# A minibinder against a Thermotogales anti-sigma factor antagonist

The binder covers a largely helical surface of this anti-sigma factor antagonist, where leucine, valine, methionine and isoleucine side chains lie among polar and charged ones.

Target sequence: MQKSVMGDVVKFVIPEELELTNAQQIKKMIYEDAFEKGFKKVILDFSKTKYIDSTGLGVMVAIHKQALMNAGAVVFLHLDSNIKNLLKMTALDRILNIYDNEEEAVEFLNK

Starting binder, 76 residues: SLFEAFEEFARPVFDRVDPEDFARFAMEVRDVFLAVKANPGEAAEEAAAERIHRLFRRFSDEDLADRFRERYERLR

Here is the predicted structure of the unmutated complex.
Amino acid sequence: MQKSVMGDVVKFVIPEELELTNAQQIKKMIYEDAFEKGFKKVILDFSKTKYIDSTGLGVMVAIHKQALMNAGAVVFLHLDSNIKNLLKMTALDRILNIYDNEEEAVEFLNK
Amino acid sequence: SLFEAFEEFARPVFDRVDPEDFARFAMEVRDVFLAVKANPGEAAEEAAAERIHRLFRRFSDEDLADRFRERYERLR
């Protein structure tokens, strides 16, 4: 899983699927490489991601809540339209920080 | 609308339940709304409202489920 650091922001590129077989490993990598290292500003880049299941959705919610507990935030960047529709149908689009532009995502995180 | 009533009360569920339970709740709600979309009508919407009431009760409590139902009735 690709990781990049831009000052106090860390970005992870999520693979083509976030689902039962990989979701806990991806969560663990984000916890270890962001939260445990003291990053409070996280970008999850979904530009390659075409599918999530309920386990993947649970990981997104968990990371969102953990970032808030750390007095920081996570942004969900470049979500595919099918994933955006899932979030709309479940009201998560009003709760999660969703952006289609990285510069705007960074601006949100720096507030 | 049914969705407006649901949306108003989804945040309390999000705040109360752990991430795995919220994801299960959310996927069941999605299935409810997909069923309405596939066969629109008053009967389908009423069945959906009843199913969503049961989901609020299951994942949160009776009070939240009843408040959702009251809100939906006011919006119809």
């Amino acid at each position: 899983m690709q990781k990049s650091v831009m000052g106090d922001v860390v970005k992870f590129v999520i693979p083509e699927e976030l689902e039962l077989t990989n979701a806990q490993q991806i969560k663990k990598m984000i916890y270890e490489d962001a939260f445990e290292k003291g990053f409070k500003k996280v970008i999850l880049d979904f530009s390659k991601t075409k599918y999530i299941d309920s386990t993947g959705l649970g990981v997104m919610v968990a990371i969102h809540k953990q970032a808030l507990m750390n007095a920081g935030a996570v942004v969900f960047l470049h979500l595919d339209s099918n994933i955006k529709n899932l979030l709309k149908m479940t009201a998560l689009d009003r709760i999660l920080n969703i952006y289609d532009n990285e510069e705007e995502a960074v601006e949100f995180l720096n507030k | 609308s049914l969705f407006e009533a649901f949306e108003e009360f989804a945040r309390p569920v999000f705040d109360r339940v752990d991430p795995e339970d919220f994801a299960r709740f959310a996927m069941e709600v999605r299935d409810v709304f997909l069923a309405v979309k596939a066969n629109p009508g008053e009967a389908a919407e009423e069945a959906a409202a009843e199913r969503i009431h049961r989901l609020f009760r299951r994942f949160s409590d009776e009070d939240l489920a009843d408040r959702f139902r009251e809100r939906y009735e006011r919006l119809r």

The binder's first helix runs past the target's Met89, Thr90, Arg94 and Ile95 and reaches Lys65. Its second helix crosses the target from Ala62, Val61 and Leu57 to Leu86 and Met89. Each round makes a replacement in the incumbent, the best design so far. All structures and effects described here are computed predictions, untested by experiment.

## Round 1: Ala23→Gly

Ala23, in the binder's second helix, rests against the target's Leu57. Replacing it with glycine shifts predicted binding in neither direction. Gly23 only grazes the target's Ser54, Leu57 and Gly58, while the binder's Phe22 picks up Val61. The methyl group seems dispensable, but the starting design stays.

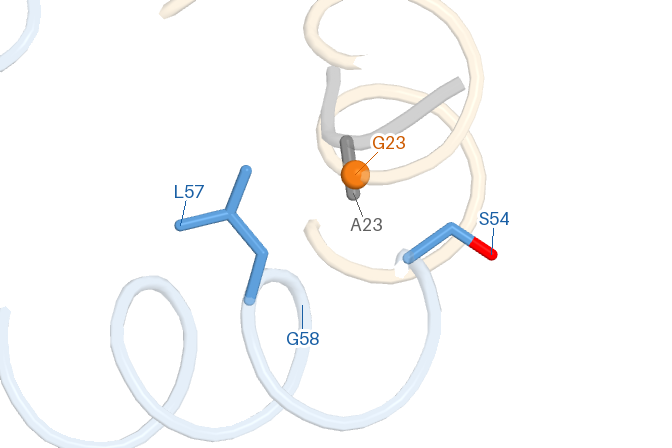
Ala23→Gly beside the target's Ser54, Leu57 and Gly58, with the old side chain gray, the new one orange and target residues blue. Throughout, dashed lines are the polar contacts of just the one model drawn; only those that persist from model to model count as bonds in the text.

## Round 2: Pro19→Leu

Pro19 sits at the start of the second helix, against the target's Gly58, Val61 and Ala62. With leucine here, the binder ends up with far worse predicted binding. The variant cannot be placed on the target with confidence. Proline's compact ring probably suits both the helix start and a close approach to small target residues. Pro19 is retained.

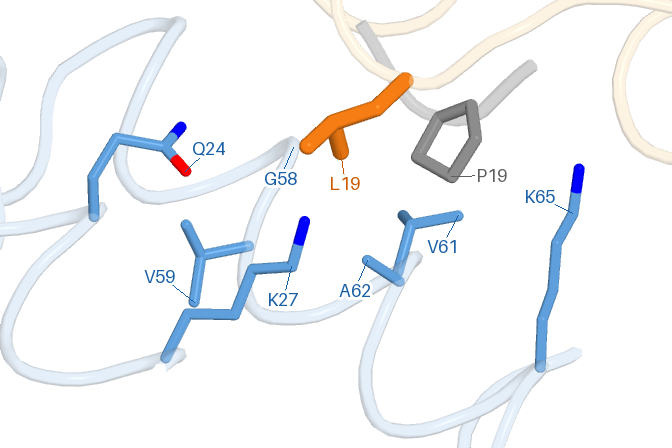
Pro19→Leu with the target's Gly58, Val61, Ala62 and surrounding residues.

## Round 3: Phe33→Ala

Phe33, farther along the second helix, only brushes the target's Met89. The computed effect of Phe33→Ala on binding is negative. Ala33 actually makes fuller contact with Met89, so the contacts do not explain the loss. The ring may support the binder's own fold, and it stays.

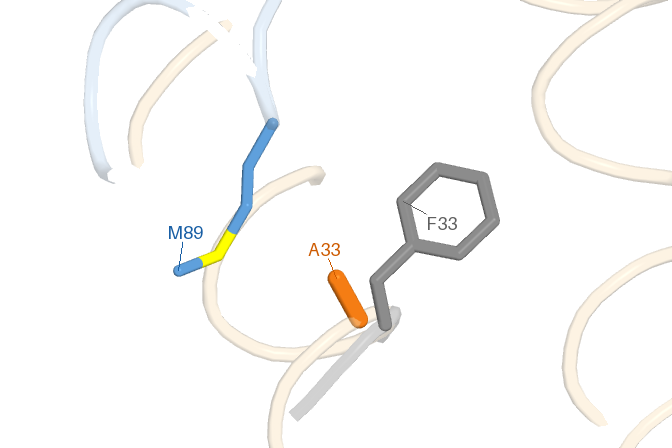
Phe33→Ala next to the target's Met89.

## Round 4: Phe22→Met

Phe22, in the second helix, leans on the target's Leu92. After Phe22→Met, the binder is predicted to hold the target more loosely than the incumbent does. Met22 reaches both Val61 and Leu92, while the binder's Phe14 gains Ala91 and loses its packing against Val61, His64 and Lys65. A long, flexible chain may fit this space poorly, and the replacement is dropped.

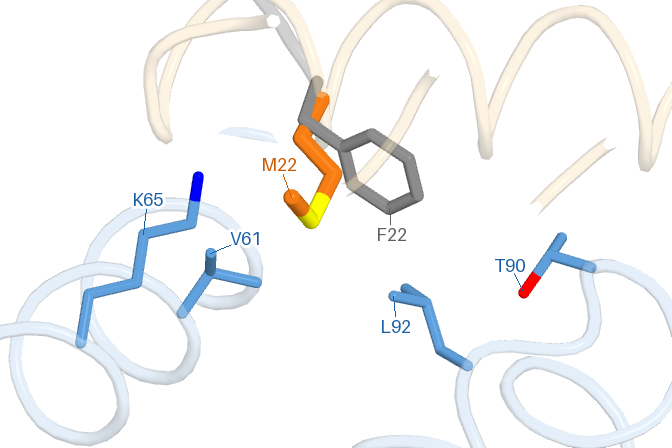
Phe22→Met among the target's Val61, Lys65, Thr90 and Leu92.

## Round 5: Phe22→Ala

The same ring, lying against the target's Leu92, is now cut back to a methyl group. When this replacement enters the incumbent, predicted binding improves. Ala22 merely skims the target's Val61, but the binder's Arg11 gains a hydrogen bond to the backbone of Arg94, and its Val29 meets Thr90.

The binder's Phe14 gives up the same packing as it did with methionine, so that loss cannot explain why the two differ. More likely, a small residue lets the helices settle better onto the target. This design becomes the incumbent.

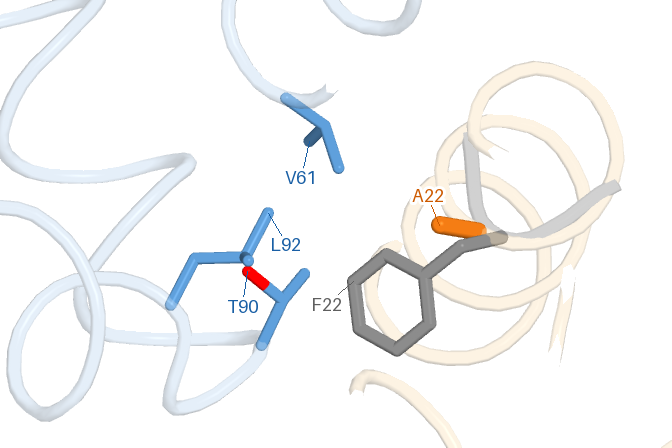
Phe22→Ala with the target's Val61, Thr90 and Leu92.

## Round 6: Asp15→Glu

Asp15, late in the first helix, has only a glancing contact with the target's Lys65. Lengthening it to glutamate moves predicted binding neither up nor down. Glu15 hydrogen-bonds to Lys65 through its backbone, and the charge is unchanged, so the longer side chain apparently adds little. Asp15 stays.

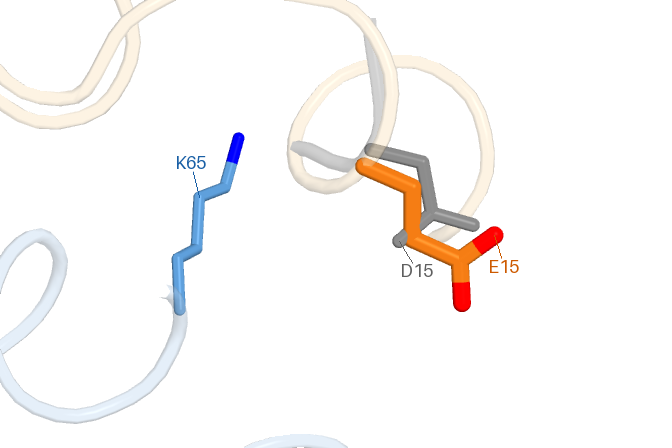
Asp15→Glu near the target's Lys65.

## Round 7: Phe14→Leu

Phe14, in the first helix, lies against the target's Leu92 and Ile95 and makes a backbone hydrogen bond to Lys65. With leucine, the binder comes out worse in predicted binding. Leu14 keeps those contacts and adds Ala91. Other contacts appear nearby, but the binder's Arg11 loses its bond to the Arg94 backbone and its Met27 leaves Leu86. A branched side chain may fill this site less well than a broad ring, and the replacement is set aside.

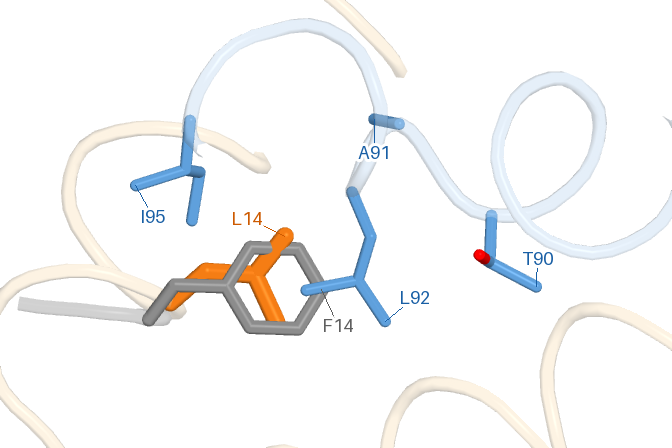
Phe14→Leu against the target's Thr90, Ala91, Leu92 and Ile95.

## Round 8: Phe14→Tyr

The ring that rests on the target's Leu92 and Ile95 now receives a hydroxyl. The modelled effect on binding is positive. Tyr14 preserves that packing and the backbone bond to Lys65, and adds a hydrogen bond to the backbone of the target's Thr90, although the binder's Val29 slips off Thr90. The hydroxyl plausibly satisfies a polar group beside the hydrophobic patch without sacrificing the ring's fit. The new incumbent carries Phe22→Ala/Phe14→Tyr.

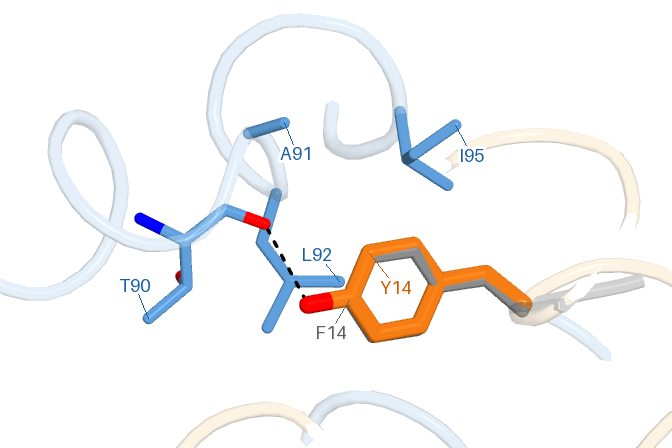
Phe14→Tyr with the target's Thr90, Ala91, Leu92 and Ile95.

## Round 9: Ala26→Val

Ala26, midway along the second helix, sits against the target's Thr90. After Ala26→Val, the binder is expected to hold on about as tightly as the incumbent. Val26 also reaches the target's Leu57, Leu86 and Leu92. The binder's Pro19 gains Gly58 and its Val29 regains Thr90, while its Phe6 loses Ala91. Valine's modest helix propensity may offset the extra packing, and Ala26 stays.

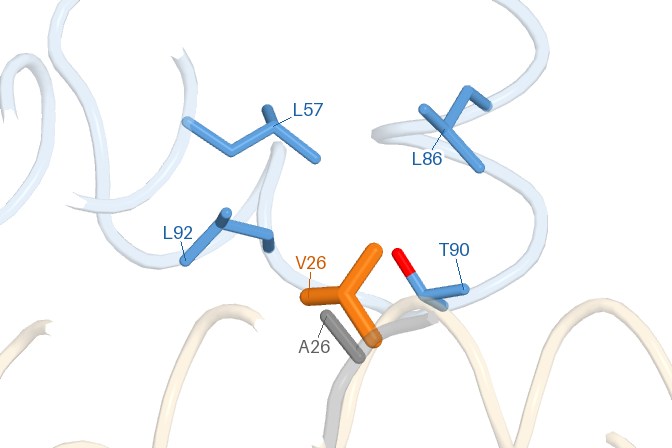
Ala26→Val among the target's Leu57, Leu86, Thr90 and Leu92.

## Round 10: Arg24→Leu

Arg24, in the second helix, makes only marginal contact with the target's Ser54. Introducing leucine leaves predicted binding essentially unchanged. Leu24 finds no consistent partner on the target, suggesting that the position lies outside the working interface. The incumbent stands.

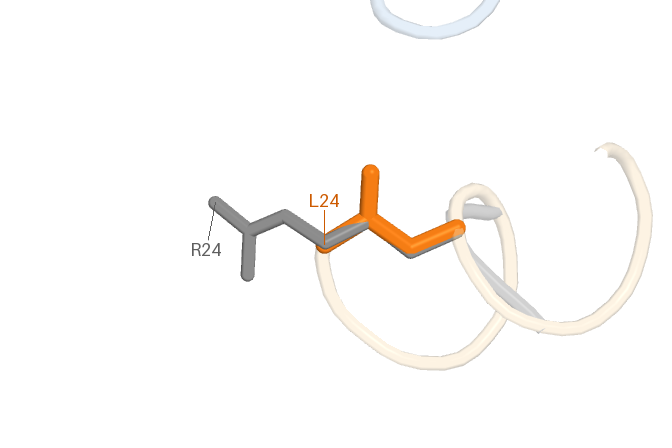
Arg24→Leu, with no target residue near enough to be drawn.

## Round 11: Ala26→Leu

Ala26, in contact with the target's Thr90, is now exchanged for leucine. Predicted binding goes down. Leu26 touches the target's Leu86, Thr90 and Leu92, and the binder's Pro19 and Val29 gain the same contacts as with valine. The contacts alone do not account for the decline, but the space may accommodate valine and be crowded by leucine's longer reach. Alanine is kept.

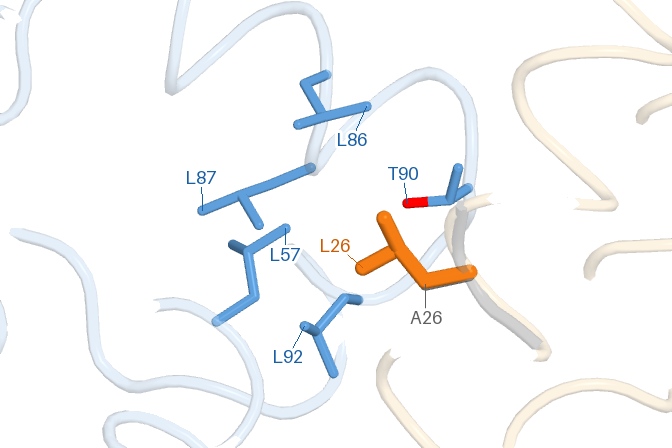
Ala26→Leu with the target's Leu57, Leu86, Leu87, Thr90 and Leu92.

## Round 12: Tyr14→His

Tyr14 lies on the target's Leu92 and Ile95 and hydrogen-bonds to Lys65 and the Thr90 backbone. With histidine, the binder ends up far worse in modelled binding. His14 keeps all the same partners, so the contacts offer no explanation. Perhaps a smaller, more polar ring is costly to bury against these hydrophobic side chains, which would fit the preference for phenylalanine over leucine if ring size matters too. Tyr14 stays.

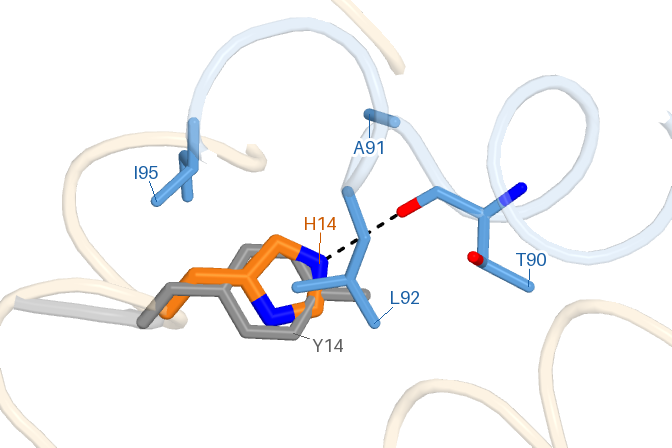
Tyr14→His beside the target's Thr90, Ala91, Leu92 and Ile95.

## Round 13: Phe6→Leu

Phe6, early in the first helix, covers the target's Thr90 and Ala91. The predicted effect of Phe6→Leu on binding is negative. Leu6 makes no lasting contact with the target, probably because it lacks the ring's reach. Phe6 is retained.

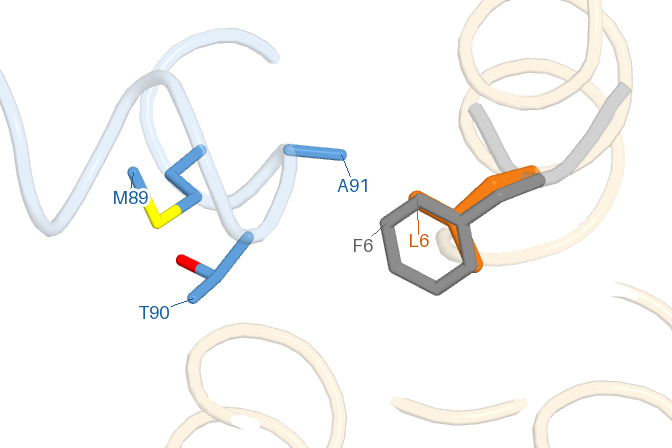
Phe6→Leu near the target's Met89, Thr90 and Ala91.

## Round 14: Ala22→Arg

Ala22 lies just within reach of the target's Val61. After Ala22→Arg, the binder is predicted to hold on far more loosely than the incumbent, and no reliable bound arrangement emerges. Arginine would bring bulk and positive charge close to the target's hydrophobic Val61 and like-charged Lys65, either of which could be unfavorable. Ala22 stays.

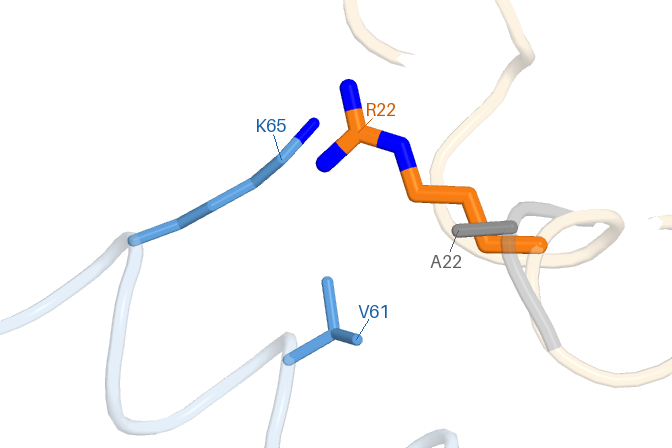
Ala22→Arg laid onto the earlier design's pose, with the target's Val61 and Lys65.

## Round 15: Glu7→Gly

Glu7, in the first helix, lies against the target's Arg94 and forms a salt bridge with it, but is also near the like-charged Asp93. With glycine introduced, computed binding is essentially unchanged. Gly7 makes a backbone hydrogen bond to Arg94. That bond and relief from repulsion may together compensate for the lost salt bridge. The incumbent keeps Glu7.

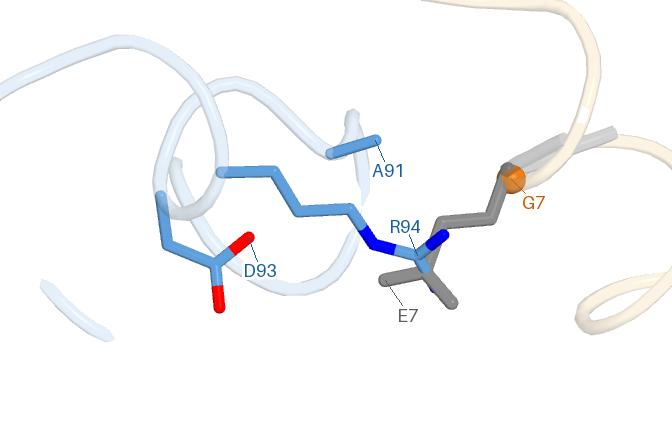
Glu7→Gly with the target's Ala91, Asp93 and Arg94.

## Round 16: Ala26→Pro

Ala26, resting on the target's Thr90, is replaced by proline. Predicted binding falls sharply. Pro26 touches the target's Leu57, Thr90 and Leu92, but the binder's Pro19 loses Val61 and Ala62, and its Ala23 loses Leu57. Proline lacks the amide hydrogen needed in mid-helix, so it probably distorts the helix and lifts the preceding turns off the target. The replacement is discarded.

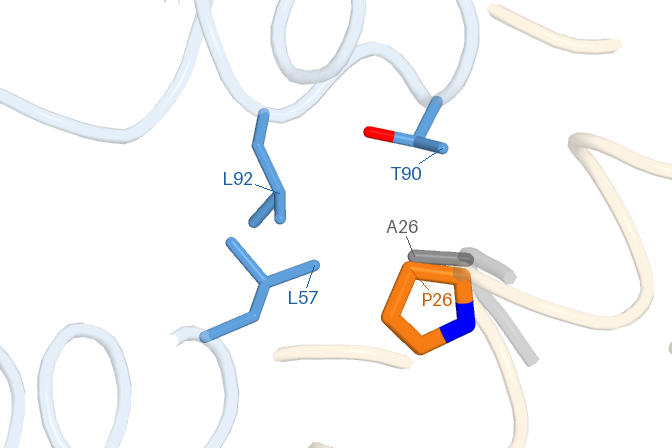
Ala26→Pro against the target's Leu57, Thr90 and Leu92.

## The design with Phe22→Ala/Phe14→Tyr

The best design overall carries just these replacements. Its predicted binding is far better than that of the start, and its interface is modelled with confidence.

Final sequence: SLFEAFEEFARPVYDRVDPEDAARFAMEVRDVFLAVKANPGEAAEEAAAERIHRLFRRFSDEDLADRFRERYERLR

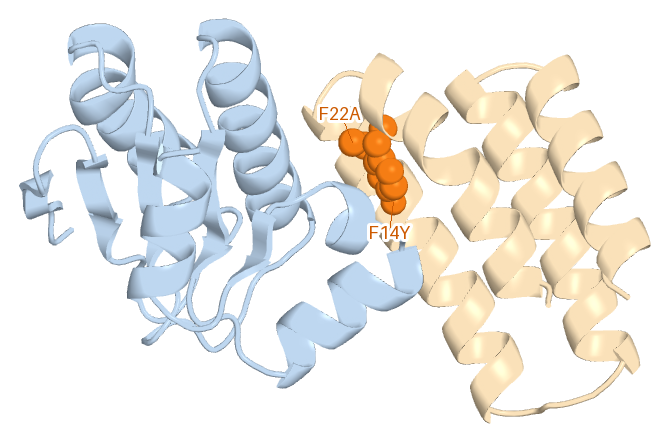
The final complex, with the target pale blue, the binder pale orange and the changed side chains, Tyr14 and Ala22, as orange spheres.

## What this target wants from a binder

The predictions favor large aromatic rings on the binder's first helix: tyrosine at 14, lying on the target's Leu92 and Ile95 and bonding to the Thr90 backbone, and phenylalanine at 6, covering Thr90 and Ala91. Leucine substitutes poorly at both, and histidine at 14 is especially unfavorable.

Along the second helix, they favor compact residues where the proteins come close: proline at 19 against the target's Val61 and Ala62, alanine at 22, and alanine or valine at 26 over Thr90. They disfavor leucine at 19, long or charged side chains at 22, and leucine or proline at 26. Phe33 is worth keeping despite its slight contact.

Binder positions 7, 15, 23 and 24 tolerate the replacements tried. The binder's Phe3, Arg30 and Leu34 surround the target's Met89, and its Arg11 engages Arg94 and Ile95, but their preferences remain unexplored. Across these models, side chains that suit the available space and preserve the helices count for more than added contacts.